# Substitutions in a minibinder against an HD/PDEase domain-containing protein

The target is an HD/PDEase domain-containing protein from Chitinophagaceae.

Target sequence: MYSHQFLQLKSNVIRLLGNLDSRLTYHNVTHTLDVTEMAEKIARAENITNEKTLFLLKVAALYHDTGFLKVYKGHEEKSCTIFLEETRSYSFSQEDNDLILGLIMATRIPQNPKTHLQQIICDADLDYLGREDFSVIADNLFQESLNYGFVSSKEEWDDIQLNFIKNHHYHTLTSKQWREPVMQKHYSMLATH

Starting binder: MTDEEFEARLQDLRRRFEKFFGYPPSPDPEDFFANSDDDSSDAWLLQMFLVLFKRLLRKYLRR

Here is the predicted structure of the unmutated complex.
Amino acid sequence: MYSHQFLQLKSNVIRLLGNLDSRLTYHNVTHTLDVTEMAEKIARAENITNEKTLFLLKVAALYHDTGFLKVYKGHEEKSCTIFLEETRSYSFSQEDNDLILGLIMATRIPQNPKTHLQQIICDADLDYLGREDFSVIADNLFQESLNYGFVSSKEEWDDIQLNFIKNHHYHTLTSKQWREPVMQKHYSMLATH
Amino acid sequence: MTDEEFEARLQDLRRRFEKFFGYPPSPDPEDFFANSDDDSSDAWLLQMFLVLFKRLLRKYLRR
């Protein structure tokens, strides 16, 4: 039952995200699907086995960046609105909605997750910092930052990125074990420039 | 960095900030941090601009 509902929601979100502004070279469908996949992997490694809980987590990950269809600033709140509008016909209880909205809002930077599930989605959202594909994904975010005028040069981007990685700590034991050593390697390599 | 170069870059950063937030940054980068709203969904953007202001100031004051 949950797997059918999830595939339907996933298909709907992929269609919605087809309308994203082309300047969004990082906050796109590829990122959303990556976070959704990693949220499930981290949750299972964190011993979350309840299938409804995993379903609700994946739905939150699926919708968490849909606000970029409308806004850059405040996209998390807009994502909550889009989730509620797009899922009116689904049988989510008030409790389900509250959990999903809390998970979406937890992806706001700087991260301050207050529950275990919120820690999991936060770690999924920044999983790339500790992965082998870091440089490719980081370049996508640099290009997006240039496209929107947040930065005007690689020098400015390098300063921002170094500061962000220096101050970031994964929340779950799983992500600390899987990703922090490689993330620190990336920081050290960037800091020598 | 010359005083003229610093002022031009500072004005550019202030214009970019005002464009995204709708209000000017604090005149003092250190006071800029004191005015941040930790509950705001744009706290990341505030931290980005703070990093850029501090770096510009450090480059200007380095002798």

All structures and binding outcomes here are computed predictions, not experimental measurements.

## 1. F21L + S41D + L45F

F21L + S41D + L45F is predicted to destabilize the complex severely. In the parent, here the starting binder, helix 1 residue F21 rests on target K73, loop residue S41 hydrogen-bonds to target E77, and helix 3 residue L45 lies against target F150. The mutant has no reliable pose, so no single substitution can be blamed.

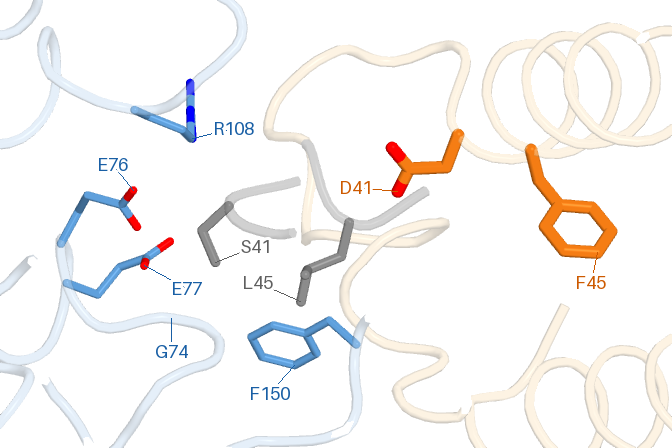
S41D and L45F overlaid on the parent's pose near target G74, E76, E77, R108 and F150, with old side chains gray, new ones orange and target residues blue. The close-ups each come from a single predicted structure, whose polar contacts are dashed; the text goes by what most predictions agree on, which may be fewer bonds.

## 2. S40P + L45F

S40P + L45F is predicted to be highly advantageous and becomes the parent. Loop residue S40 only grazed target R108, whereas proline packs against it. F45 shifts from target F150 to Y72 and K73, and binder F20 also reaches K73. Backbone hydrogen bonds to target R108 and I109 disappear, but better packing, and perhaps a stiffer loop, may outweigh them.

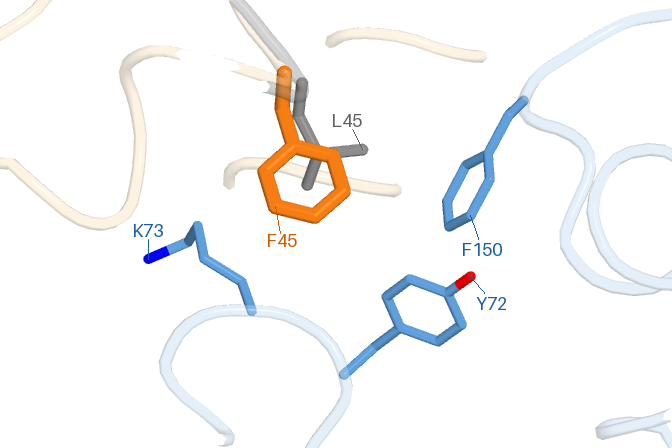
L45F with target Y72, K73 and F150.

## 3. F20K + A43L + M48F

F20K + A43L + M48F is predicted to be very damaging. The parent's F20 covers target K73 and F150, A43 skims target P110, and M48 fits against target F150 and I160. No dependable pose emerges. A charge beside K73, or extra bulk on helix 3, could disturb this largely nonpolar packing.

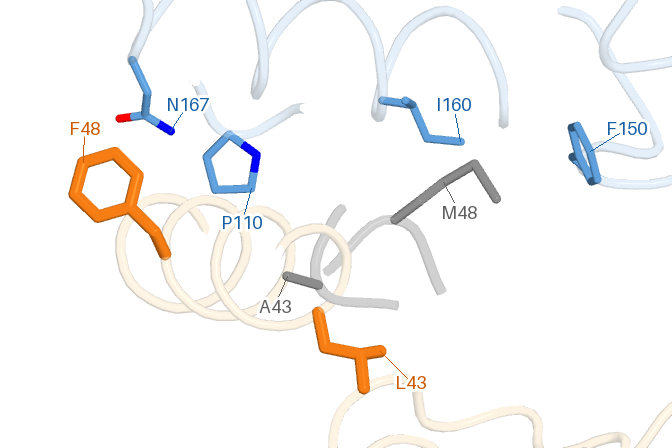
M48F and A43L overlaid on the parent's pose near target P110, F150, I160 and N167.

## 4. R9Q + F45S + L52A

With R9Q + F45S + L52A, predicted stability falls sharply, and the binder cannot be placed with confidence. Its R9 had no lasting contact, but F45 packed against target Y72 and K73, and L52 against target E156 and I160. Shrinking both hydrophobic side chains probably removes needed buried surface.

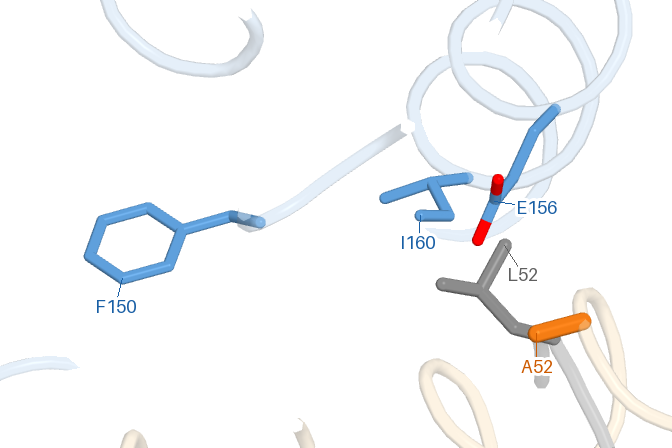
L52A with target F150, E156 and I160.

## 5. R16L + S41N + R55W

R16L + S41N + R55W is predicted to destabilize the complex greatly, leaving the pose uncertain. Binder S41 made only glancing contacts. The parent's R16, however, pairs with target E156 and hydrogen-bonds to the F150 backbone, while its R55 pairs with target D159. Neither leucine nor tryptophan can supply the charge that complements this acidic helix.

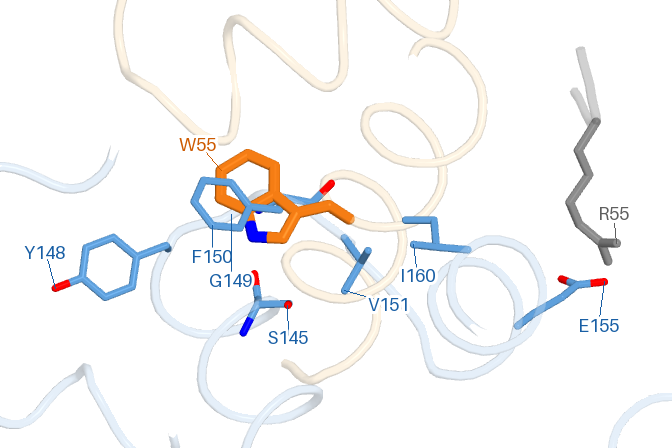
R55W overlaid on the parent's pose near target Y148, G149, F150, V151, E155 and I160.

## 6. F20Y + P40N

Prediction marks F20Y + P40N as highly damaging. Y20 keeps phenylalanine's contacts with target K73 and F150, but N40 only brushes target R108, where proline packed. Binder F45 also loses target K73, although A43 gains target P110. Either the added hydroxyl or a looser loop could be responsible.

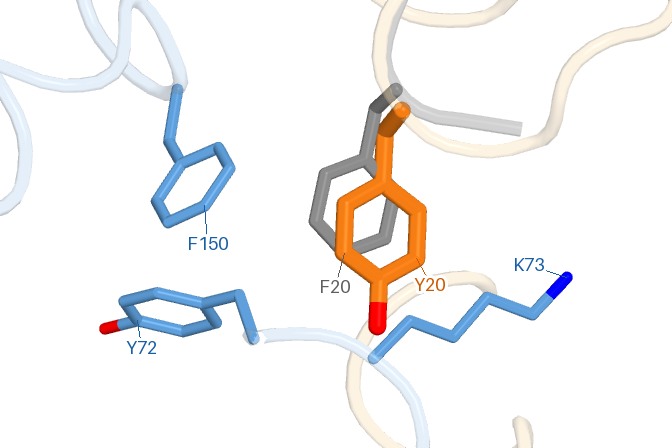
F20Y with target Y72, K73 and F150.

## 7. R16F + A43V + W44V

R16F + A43V + W44V is predicted to be strongly destabilizing and yields no trustworthy pose. Binder A43 was marginal to the interface, but phenylalanine cannot reproduce R16's salt bridge to target E156. Valine is probably too small to span target I109, I160 and F164 as W44 does.

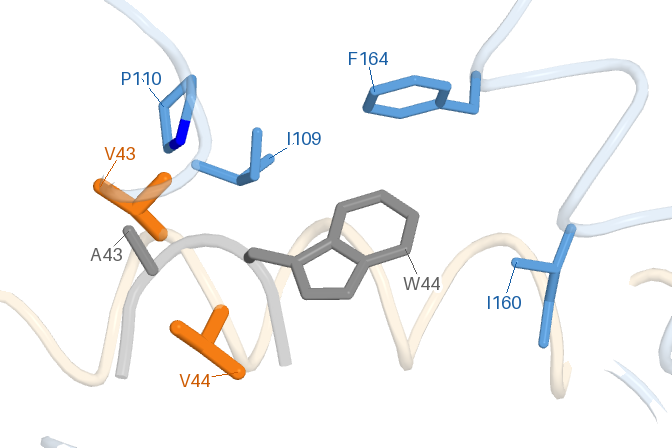
W44V and A43V overlaid on the parent's pose near target I109, P110, I160 and F164.

## 8. F21L + D39N + W44V

A large loss of stability is predicted for F21L + D39N + W44V, whose placement is unresolved. In the parent, F21 packs against target K73 and loop residue D39 grazes it. Removing W44 from its hydrophobic site is the likeliest cause, though it is never tested alone.

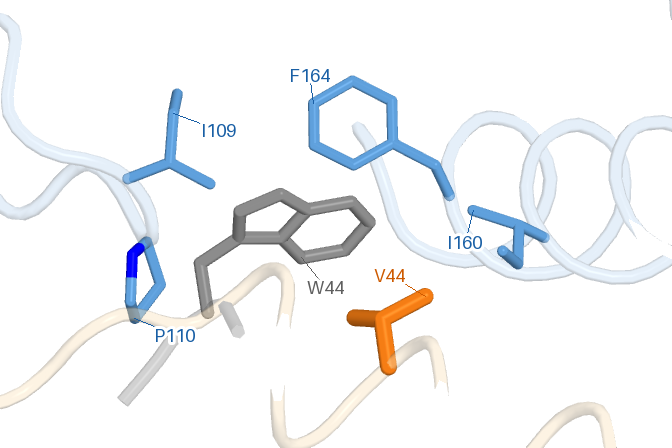
W44V overlaid on the parent's pose near target I109, P110, I160 and F164.

## 9. R9E + F20A + S41D

R9E + F20A + S41D is predicted to stabilize the complex and is carried forward. Binder position 9 stays out of contact. A20 retains target F150 but releases K73, and binder F21 trades packing on K73 for a backbone hydrogen bond.

Where serine made little contact, D41 packs against target K73 and G74 and forms a salt bridge with R108. This pairing may offset repulsion from nearby target E76 and E77. S41D also appeared in mutant 1, so its value may depend on the surrounding sequence.

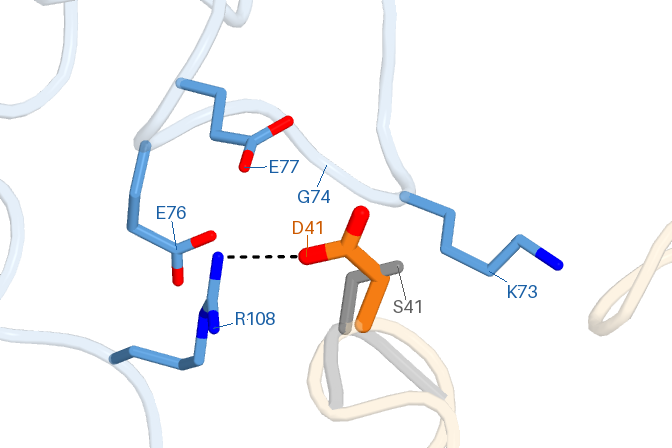
S41D with target K73, G74, E76, E77 and R108.

## 10. Y23L + D42A + Q47M

Y23L + D42A + Q47M is predicted to do substantial damage. Binder loop position 23 loses its faint contact with target K73, and M47, like glutamine, only skirts target F164. A42 gives up a salt bridge to K73, but binder D39 takes it over. Binder F21's hydrogen bond and some R55 packing also vanish, leaving the cause unclear.

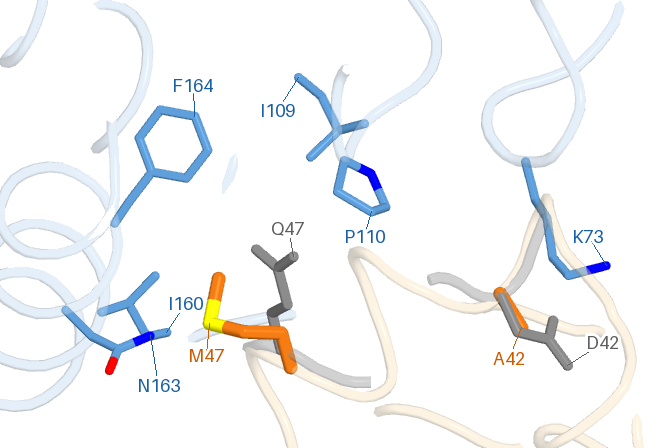
Q47M and D42A with target K73, I109, P110, I160, N163 and F164.

## 11. P40L + D41N + L52M

P40L + D41N + L52M is predicted to destabilize the complex markedly. L40 loses proline's close fit to target R108. N41 hydrogen-bonds to target E77 and R108 but cannot form the salt bridge. M52 keeps leucine's contacts and adds target V151, so the loop substitutions are the more plausible liability.

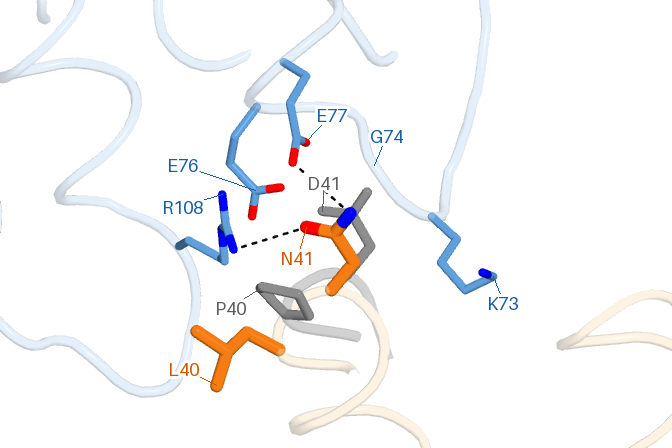
D41N and P40L with target K73, G74, E76, E77 and R108.

## 12. R15E + D38A

For R15E + D38A, the predicted effect is severely damaging. Neither binder position, in helix 1 and the loop respectively, touches the target steadily before or after. Binder F21 and D41 both lose interactions with target K73, but direct contacts do not explain why.

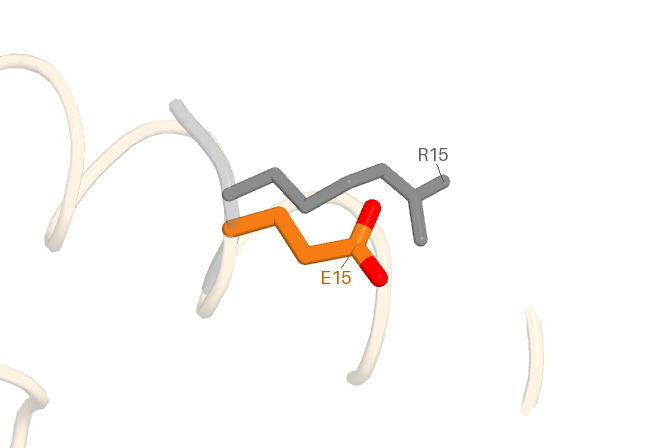
R15E, with no target residue close enough to be drawn.

## 13. Y23L + Q47M

Y23L + Q47M is predicted to be strongly destabilizing. M47 now packs against target I160 and F164, more closely than glutamine did, while L23 loses tyrosine's light touch on target K73 and binder D41 leaves target G74. These small shifts hardly explain the outcome, but this pair incurs a large penalty even without the D42A of mutant 10.

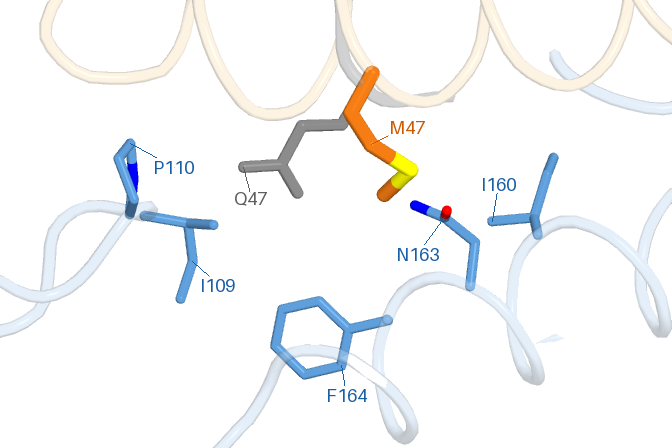
Q47M with target I109, P110, I160, N163 and F164.

## 14. K19R + A20G + A43L

The complex is predicted to be far less stable with K19R + A20G + A43L. Binder position 19 stays peripheral, near target Y148, and L43 gains packing on target P110. However, G20 and binder M48 both lose target F150. Glycine removes alanine's methyl group and may also loosen helix 1.

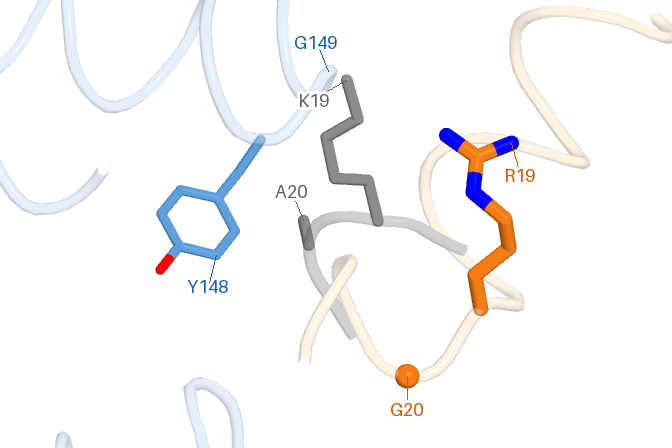
A20G and K19R near target Y148 and G149, with the parent overlaid on the new pose.

## 15. K19L + A43L + R55E

K19L + A43L + R55E is predicted to be very damaging. L19 loses lysine's slight contacts, and L43 again meets target P110. E55 replaces the salt bridge to target D159 with a like-charge encounter, a plausible penalty despite new bridges from binder D39 to target K73 and binder K59 to target E155.

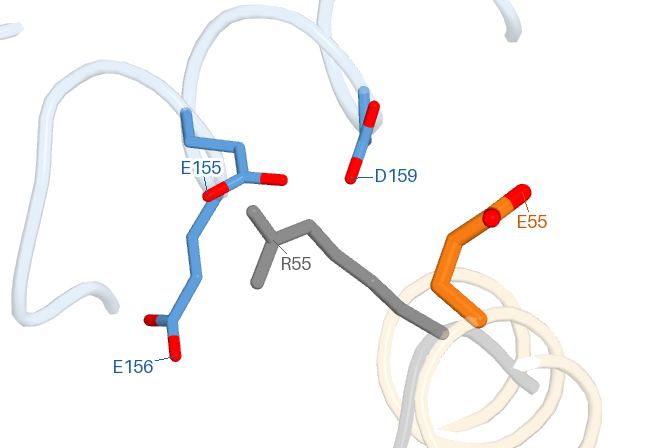
R55E with target E155, E156 and D159.

## 16. F21L + D37A + D42A

F21L + D37A + D42A is predicted to be advantageous and replaces the parent. L21 keeps the backbone hydrogen bond to target K73 and adds packing against it. Position 37, in binder helix 2, remains out of contact. A42 surrenders its salt bridge to K73, which binder D39 takes up.

Binder R58 gains a bridge to target D159, although P40 no longer packs against target R108. F21L and D42A both appeared in destabilized mutants, a reminder that a combination's outcome need not describe each member.

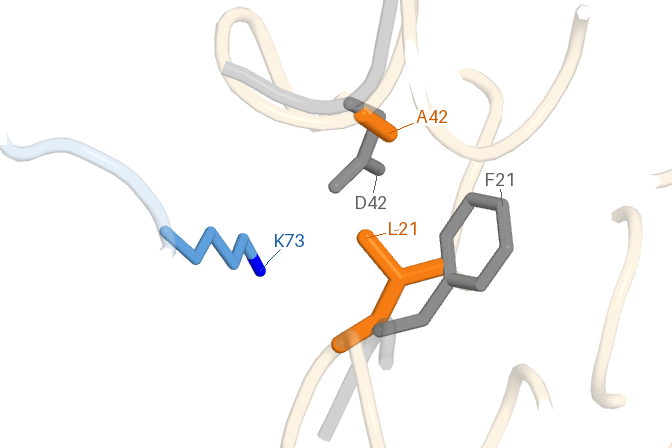
F21L and D42A with target K73.

## 17. L52F + R55G

L52F + R55G is predicted to destabilize the complex, and the parent stands. F52 retains target E156 and I160 and adds V151. G55 loses arginine's packing on target E155 and its bridge to D159, and binder R58's bridge goes too. The added aromatic contact apparently cannot compensate for the lost charge pairs or a more flexible helix.

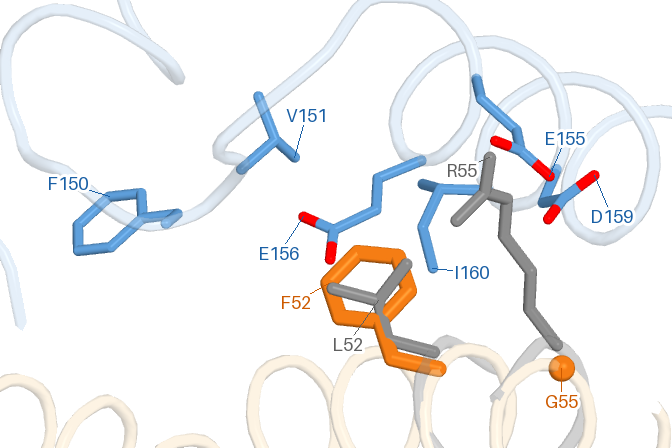
L52F and R55G with target F150, V151, E155, E156, D159 and I160.

## The resulting design and the target's preferences

The best design is mutant 16, carrying R9E + F20A + F21L + D37A + S40P + S41D + D42A + L45F. Its interface is confidently modelled, and its complex is predicted to be far more stable than the starting one.

Final binder: MTDEEFEAELQDLRRRFEKALGYPPSPDPEDFFANSADDPDAAWFLQMFLVLFKRLLRKYLRR

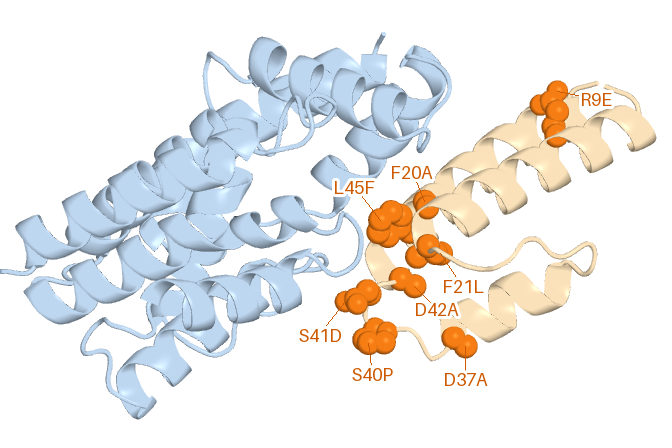
The whole final complex, with the target pale blue, the binder pale orange and side chains that differ from the start as orange spheres.

The predictions favor a hydrophobic face on binder helix 3. W44 spans target I109, I160 and F164, F45 covers target Y72, K73 and F150, and M48, V51 and L52 surround target I160. From helix 1, F17 and the small A20 meet target F150, while L21 lies against target K73.

They also favor complementary charges around this core: binder R16, R55 and R58 opposite target E156 and D159, and binder D39 and D41 opposite target K73 and R108, in a loop with proline at 40.

Because substitutions came in groups, the cautions are inferences. The predictions disfavor shrinking binder W44, F45 or L52, enlarging A43, putting glycine at 20, and removing the positive charge at 16 or 55. Added hydrophobic contact at 43, 47 or 52 never accompanies a predicted gain.